User: What is the target?

Advisor: It is a bacterial gluconokinase, an enzyme that phosphorylates gluconate.

User: Here is the target sequence: MTTQAQDGNKGTAWVVMGVSGCGKTSIGERLAAALGVPFIEGDAFHSQANIAKMTAGIALTDDDRRDWLLTLRDKLATREGGAVLSCSSLKRAYRDLLRSAGGDVRFAHLAGERGLLLERVSNRPGHYMPPSLLDSQLDTLEPLQPDEAGITLDIRDTQEQLVAQILASARS

The starting design is a 64-residue minibinder: QSSEEKFEKAVESFKELFEKAKKQGMTEKDFEGLREYSRNEYRGGIDLEKVKKSMKRTIISYLL

Predicted structure:
């Protein structure tokens, strides 16, 4: 290591949040590349037990979801120069848990109207978003609050514009 | 088995999972939409195992 890491002197962790189909992975990968930091795909870290439950048709409990979020929080907590995480983070309580990773944790909410989200997903190869699932996620969504570090963005903007806006927000 | 028979067998394998997802809000219309979308992907040349993985991911999203 050419620099000494200090407790609490971690690079910024960005969490790219939003409903399914809003572009979390695409934007997250672009942002991570622009920052030169790791990209963490949050959905990849569901435990084998949680995957087995969902495969058997058993909905995750609040405890199951908390365990998954704690795993993601720990990955943010051990970051060295920063990180970008994709995670839906639809409720403030989930964002608070991730923020407990410490240091500068910020959220980028990729927001869009219902009609645009449905249209966007229906035009993407390899993706299908049932309307009732989108509605459930939109009903669950608690927008970023004024006291939460981060930015809400409009998915009508291009991926390049969205990344640029995220980067610009960090400089202010 | 014909391509159509392989696809229908794959859809049948999801019926039990779909019944569980119905309890979490997935409607019959949602499942039919997913089925038709997946059929079009398969007919368009997407590998059946990839199609099945995508169908499963969509259905289990109701259980998250």
């Amino acid at each position: 290591m050419t620099t000494q890491a200090q407790d609490g002197n971690k690079g910024t962790a960005w969490v790219v949040m939003g409903v399914s189909g809003c572009g979390k992975t695409s934007i997250g990968e672009r942002l991570a590349a622009a920052l030169g930091v790791p990209f963490i795909e949050g959905d990849a870290f569901h435990s084998q037990a949680n995957i087995a439950k969902m495969t058997a048709g058993i909905a995750l409990t609040d405890d199951d979801r908390r365990d998954w979020l704690l795993t993601l929080r720990d990955k943010l907590a051990t970051r060295e120069g920063g990180a970008v995480l994709s995670c839906s983070s639809l409720k403030r309580a989930y964002r608070d848990l991730l923020r407990s990773a410490g240091g500068d944790v910020r959220f980028a909410h990729l927001a869009g109207e219902r009609g645009l989200l449905l249209e966007r997903v229906s035009n993407r190869p390899g993706h299908y978003m049932p309307p009732s699932l989108l509605d459930s996620q939109l009903d669950t969504l608690e927008p970023l609050q004024p006291d939460e570090a981060g930015i809400t963005l409009d998915i009508r903007d291009t991926q390049e514009q969205l990344v640029a806006q995220i980067l610009a927000s960090a400089r202010s | 088995q014909s391509s159509e028979e392989k696809f229908e067998k794959a859809v049948e394998s999801f019926k039990e999972l779909f019944e569980k997802a119905k309890k979490q809000g997935m409607t019959e219309k949602d499942f039919e939409g997913l089925r038709e979308y997946s059929r079009n992907e398969y007919r368009g040349g997407i590998d059946l195992e990839k199609v099945k993985k995508s169908m499963k991911r969509t259905i289990i999203s109701y259980l998250l």

Where does it sit?

Advisor: It spans two mostly looped stretches of the target, Met54 to Leu60 and Arg124 to Leu133. All structures and outcomes here come from a structural model, so they are plausible predictions that no measurement has checked.

User: What do the binder edits G25H and L34V do? Gly25's backbone hydrogen-bonds to target Ser132, and Leu34 rests against target Tyr128.

Advisor: Together they are predicted to be very harmful, leaving no reliable placement for the binder. The loop may need glycine's flexibility, or valine may be too short.

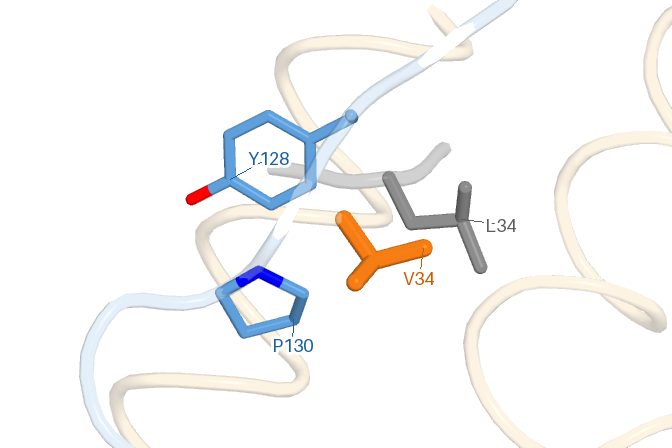
L34V beside target Tyr128 and Pro130, with the old side chain gray, the new one orange and target residues blue. The close-ups each come from a single predicted structure, whose polar contacts are dashed; a bond that most other predictions lack is treated as absent in the text.

User: And T58S? Binder Thr58 lies against target Pro130.

Advisor: It is predicted to be harmful. Serine hydrogen-bonds to target Tyr128's backbone but loses the proline contact, suggesting that threonine's methyl group matters more.

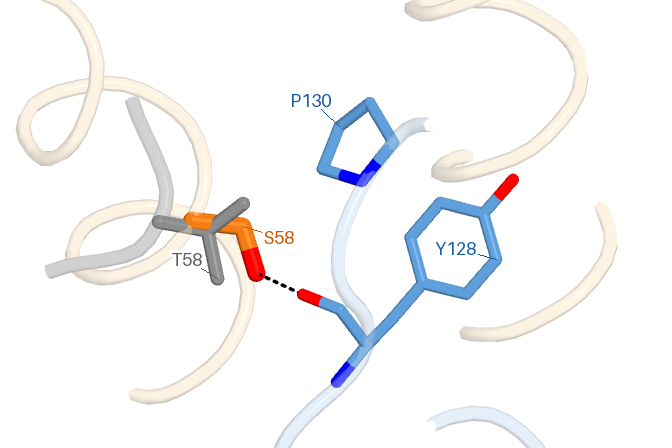
T58S with target Tyr128 and Pro130.

User: What about L34K with L63V? Binder Leu34 touches target Tyr128, while binder Leu63 nestles among target Met54, Gly57, Ile58 and Ala59 and shares a backbone hydrogen bond with target Leu60.

Advisor: The pair is predicted to be very harmful, and the model cannot settle on a complex. Charge at one nonpolar contact or lost reach at the other could be responsible.

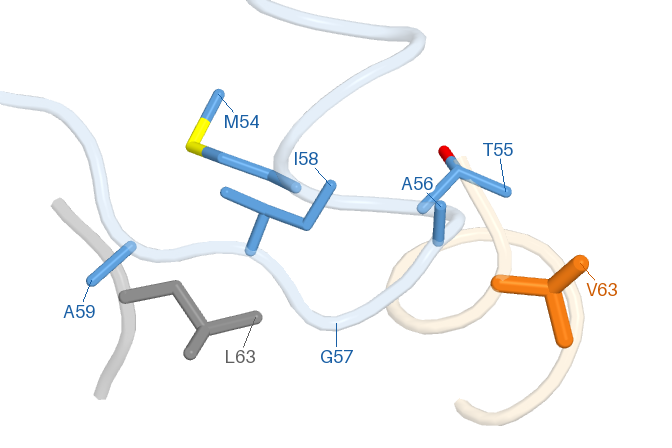
L63V, overlaid on the earlier pose, with target Met54 through Ala59.

User: How about Y37E with L63K? Binder Tyr37 lies against target His127 and Tyr128 and hydrogen-bonds to the backbones of target Arg124, Gly126 and His127. Binder Leu63 occupies the Met54 patch of the target.

Advisor: This design also lacks a dependable pose, and the edits are predicted to be very harmful. Both put charges where neutral side chains fitted, which probably makes burial costly.

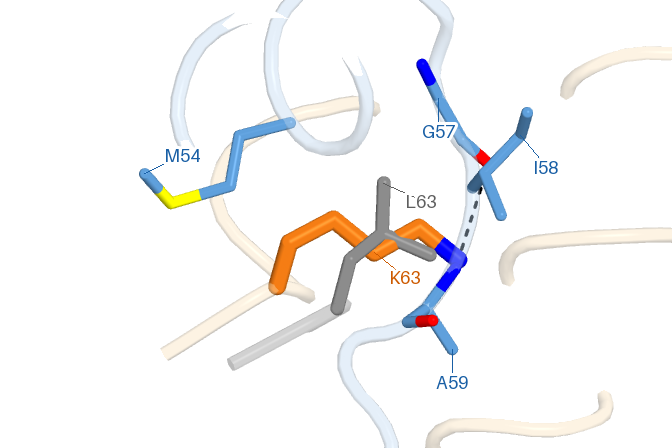
L63K with target Met54, Gly57, Ile58 and Ala59.

User: And L17K with Y62F? Binder Leu17 grazes target Met54, Thr55 and Gly57. Binder Tyr62 contacts target Pro130 and Leu133, hydrogen-bonding to Ser132 and the Leu133 backbone.

Advisor: They are predicted to be harmful, with the binder's position uncertain. Phenylalanine lacks the hydrogen-bonding hydroxyl, though the lysine could equally disturb the binder's fold.

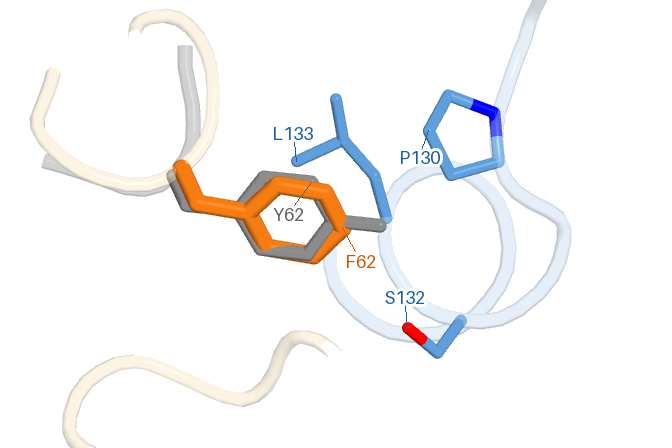
Y62F with target Pro130, Ser132 and Leu133.

User: What does Y37I do alone? Binder Tyr37 has those hydrogen bonds to the target's Arg124 loop.

Advisor: The edit is predicted to be harmful. Isoleucine still touches target Tyr128, but its hydrocarbon side chain cannot hydrogen-bond to the loop, which likely explains the loss.

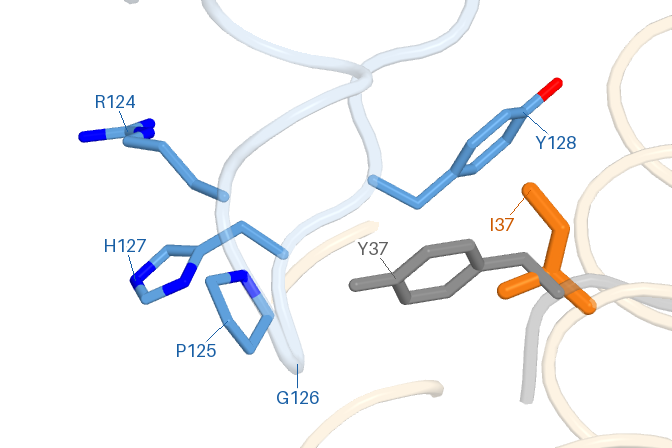
Y37I with target Arg124 through Tyr128.

User: And K20Q with L34I? Binder Lys20 leans on target Gly57, and binder Leu34 on target Tyr128.

Advisor: Mild as they look, they are predicted to be very harmful, and no convincing complex emerges. Leucine's exact shape may matter, but its replacements all come with another edit.

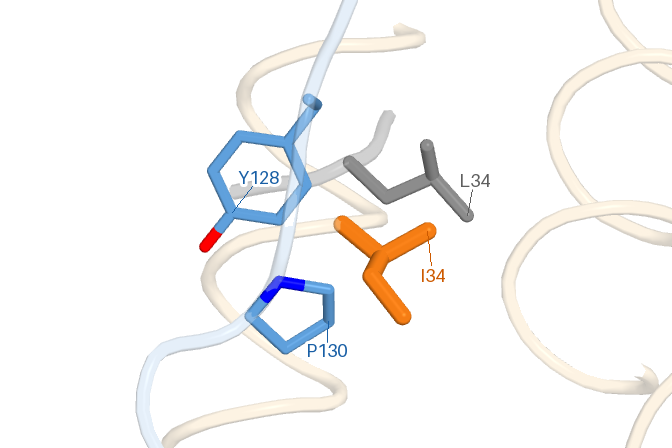
L34I with target Tyr128 and Pro130.

User: What of Y37L with L64Y? Binder Tyr37 holds the target's Arg124 loop. Binder Leu64 touches target His46 and Met54, and its backbone hydrogen-bonds to target Arg65.

Advisor: The combination is predicted to be very harmful, with no trustworthy pose. Leucine cannot replace tyrosine's side-chain hydrogen bonds, and a terminal ring may add crowding.

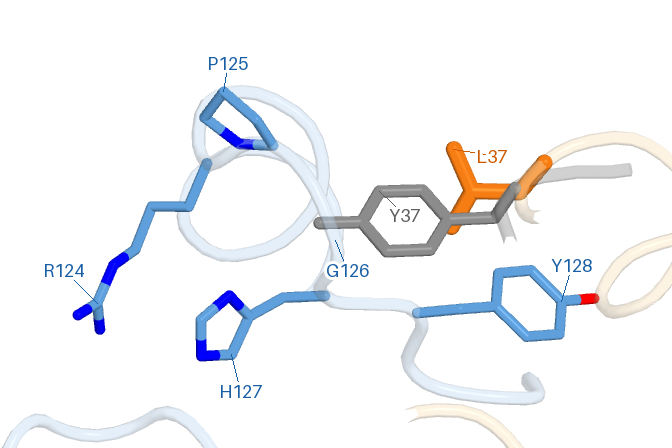
Y37L with target Arg124 through Tyr128.

User: How about S54D with L64Q? Binder Ser54 brushes target Gly126, and binder Leu64 meets target His46, Met54 and Arg65.

Advisor: These are predicted to be helpful, and both enter the running best. Aspartate still only brushes Gly126, while glutamine keeps Met54 and the Arg65 bond but loses His46. The contacts don't explain the gain, and neither edit can be credited alone.

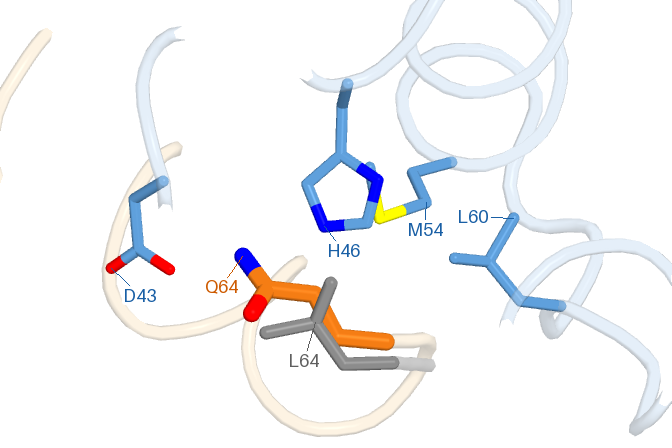
L64Q with target Asp43, His46, Met54 and Leu60.

User: And L63F? Binder Leu63 sits among target Met54, Gly57, Ile58 and Ala59.

Advisor: It is predicted to be helpful and joins the running best. Phenylalanine keeps those neighbours and the backbone bond to target Leu60, and probably fills the patch better. Binder Lys20 and Asp30 gain hydrogen bonds to the backbones of target Ala56 and Ser132, respectively. Binder Arg57 reaches target His127, while binder Gln24 leaves target Ala59.

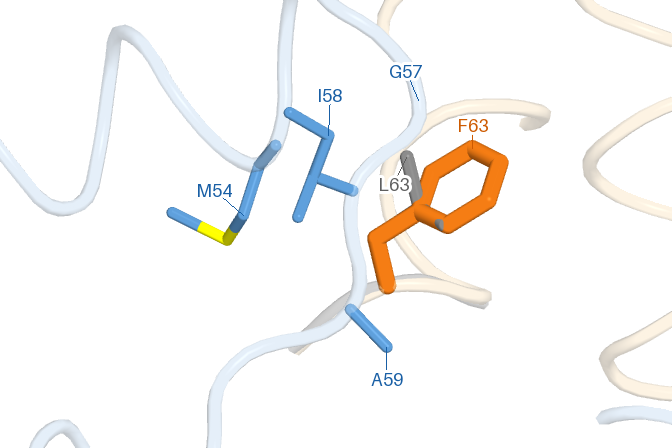
L63F with target Met54, Gly57, Ile58 and Ala59.

User: What about D30W with Y62T? Binder Asp30 and Tyr62 both touch target Pro130 and hydrogen-bond to target Ser132, and Tyr62 also contacts target Leu133.

Advisor: The pair is predicted to be very harmful, leaving the binding mode unresolved. Bulky tryptophan and short threonine probably disrupt the hydrogen bonding around that serine.

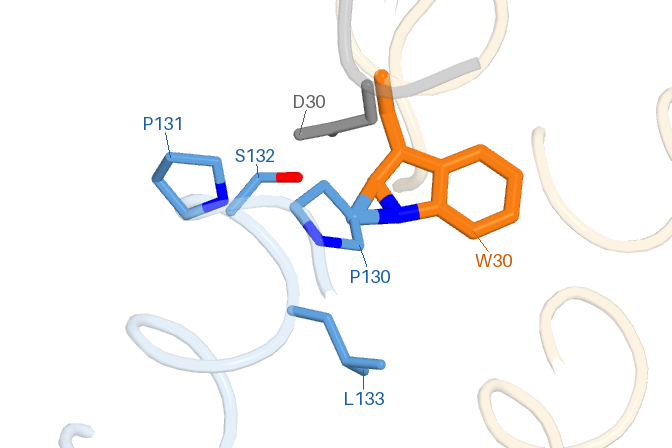
D30W with target Pro130 through Leu133.

User: And F63P? Binder Phe63 covers the target's Met54 patch and bonds backbone to backbone with target Leu60.

Advisor: Proline is predicted to be very harmful, with no credible pose. It lacks both a backbone NH and a large side chain, so the bond and the packing may both suffer.

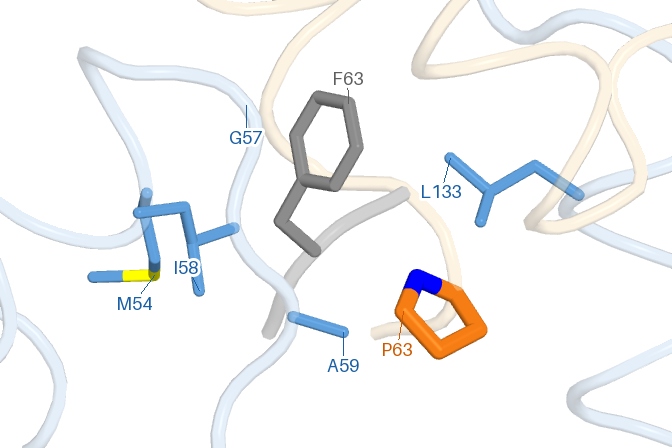
F63P, overlaid on the earlier pose, with target Met54, Gly57, Ile58, Ala59 and Leu133.

User: What does K56E do? Binder Lys56 now only skims target Thr55.

Advisor: It is predicted to be harmless, though without benefit, so the running best stays. Glutamate skims Thr55 too, and binder Thr58 loses a hydrogen bond to target Tyr128's backbone. Charge seems unimportant at so light a contact.

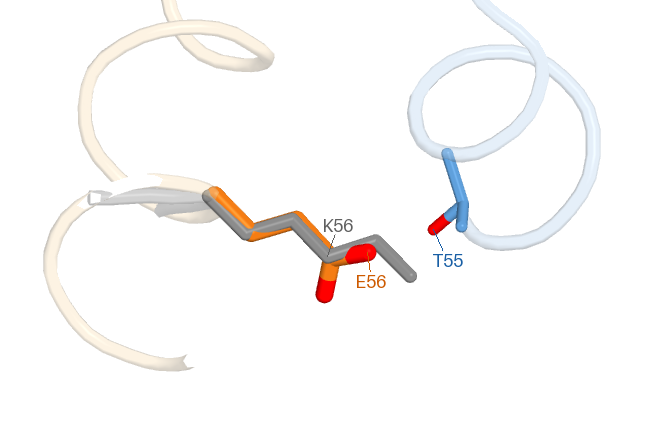
K56E with target Thr55.

User: And F63Y? Binder Phe63 rests on target Met54 and Gly57 through Ala59.

Advisor: The added hydroxyl is predicted to be very harmful. Tyrosine keeps the same partners, and binder Arg57 loses target His127, which hardly explains so large a drop. Perhaps the patch has no room or partner for a polar tip.

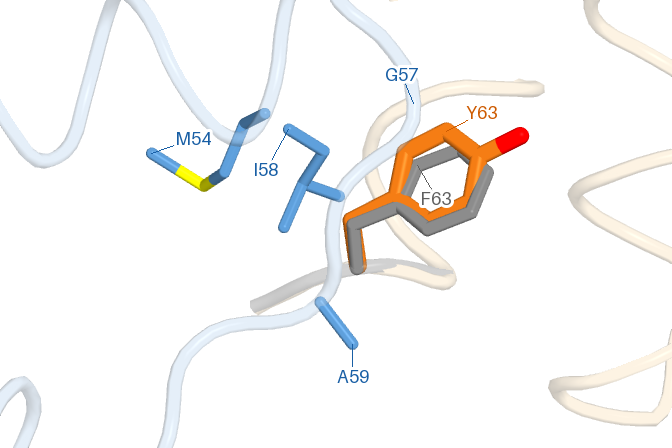
F63Y with target Met54, Gly57, Ile58 and Ala59.

User: How about Y37H with E41D? Binder Tyr37 now lies along target Gly126 to Tyr128, hydrogen-bonding to the Gly126 and His127 backbones. Binder Glu41 also bonds to that Gly126 backbone.

Advisor: Together they are predicted to be helpful, and the running best takes both. Histidine bonds to target Arg124's backbone and still touches Tyr128, aspartate keeps the Gly126 bond, and both contact target Pro125. Binder Arg57 loses target His127, and binder Thr58 its bond to target Tyr128. Shorter polar side chains may fit this loop more closely, though their contributions cannot be separated.

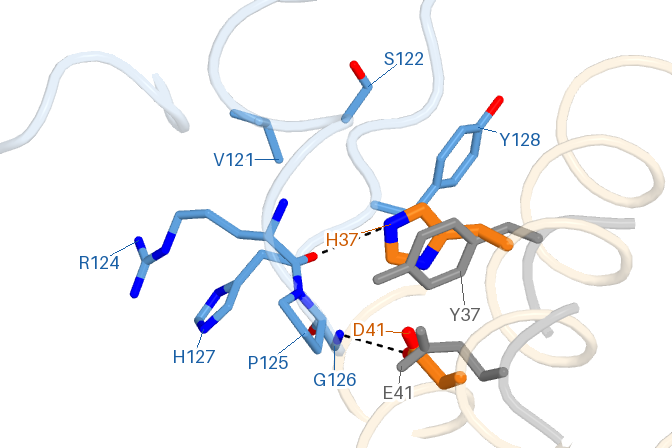
Y37H and E41D with target Val121, Ser122 and Arg124 through Tyr128.

User: And Y62R? Binder Tyr62 rests on target Pro130 and Leu133, bonding to Ser132 and the Leu133 backbone.

Advisor: Arginine is predicted to be harmful. It keeps the Ser132 bond and touches Leu133, but loses Pro130 and the backbone bond. Binder Gln64 gains target His46, while binder His37 loses target Pro125. The site seems to prefer a ring and hydroxyl together.

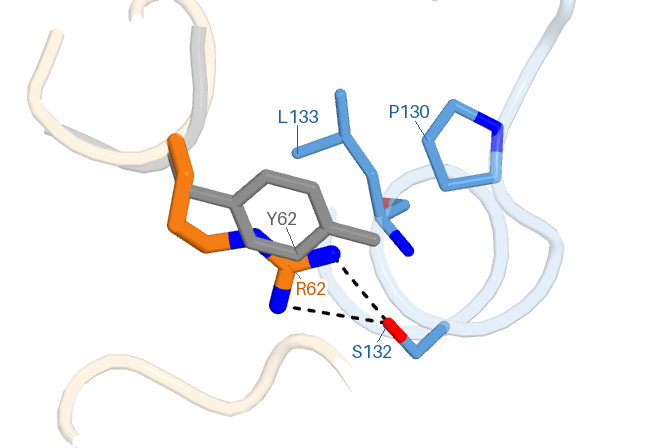
Y62R with target Pro130, Ser132 and Leu133.

User: What about K20A with D41H? Binder Lys20 touches target Gly57 and bonds to target Ala56's backbone. Binder Asp41 touches target Pro125 and bonds to target Gly126's backbone.

Advisor: They are predicted to be very harmful. The new residues still touch the target, but both hydrogen bonds disappear. Binder His37 also leaves target Pro125 and switches its bond from target Arg124 to His127. Either edit could drive the decline.

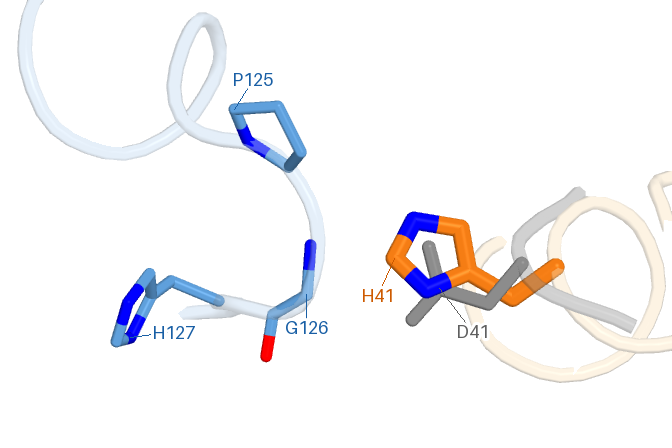
D41H with target Pro125, Gly126 and His127.

User: Which design is best overall?

Advisor: The one carrying Y37H, E41D, S54D, L63F and L64Q is predicted to be far better than the start, with a confidently modelled interface.

Its sequence is: QSSEEKFEKAVESFKELFEKAKKQGMTEKDFEGLREHSRNDYRGGIDLEKVKKDMKRTIISYFQ

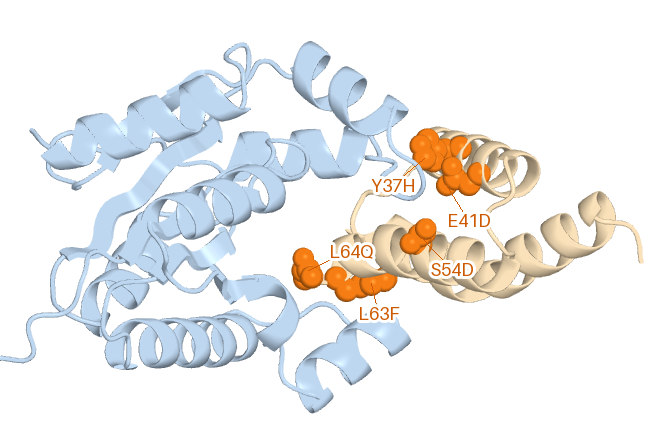
The final complex, with the target pale blue, the binder pale orange and changed side chains as orange spheres.

User: So what does this target want from a binder?

Advisor: The predictions favor phenylalanine at binder position 63, covering the target's Met54 patch with its backbone free to bond to target Leu60. Around target Pro130 and Ser132, they favor binder Thr58 and Tyr62, alongside Asp30. The target's Arg124 loop suits compact hydrogen-bonding partners, such as binder His37 with Asp41.

Binder Lys20, Gly25, Leu34 and Asp30 look worth keeping, and Asp54 with Gln64 is favored, though all that evidence comes from paired edits. Binder position 56 tolerates either charge. The predictions argue against proline or tyrosine at binder position 63, serine at 58, arginine at 62 and purely hydrocarbon side chains at 37.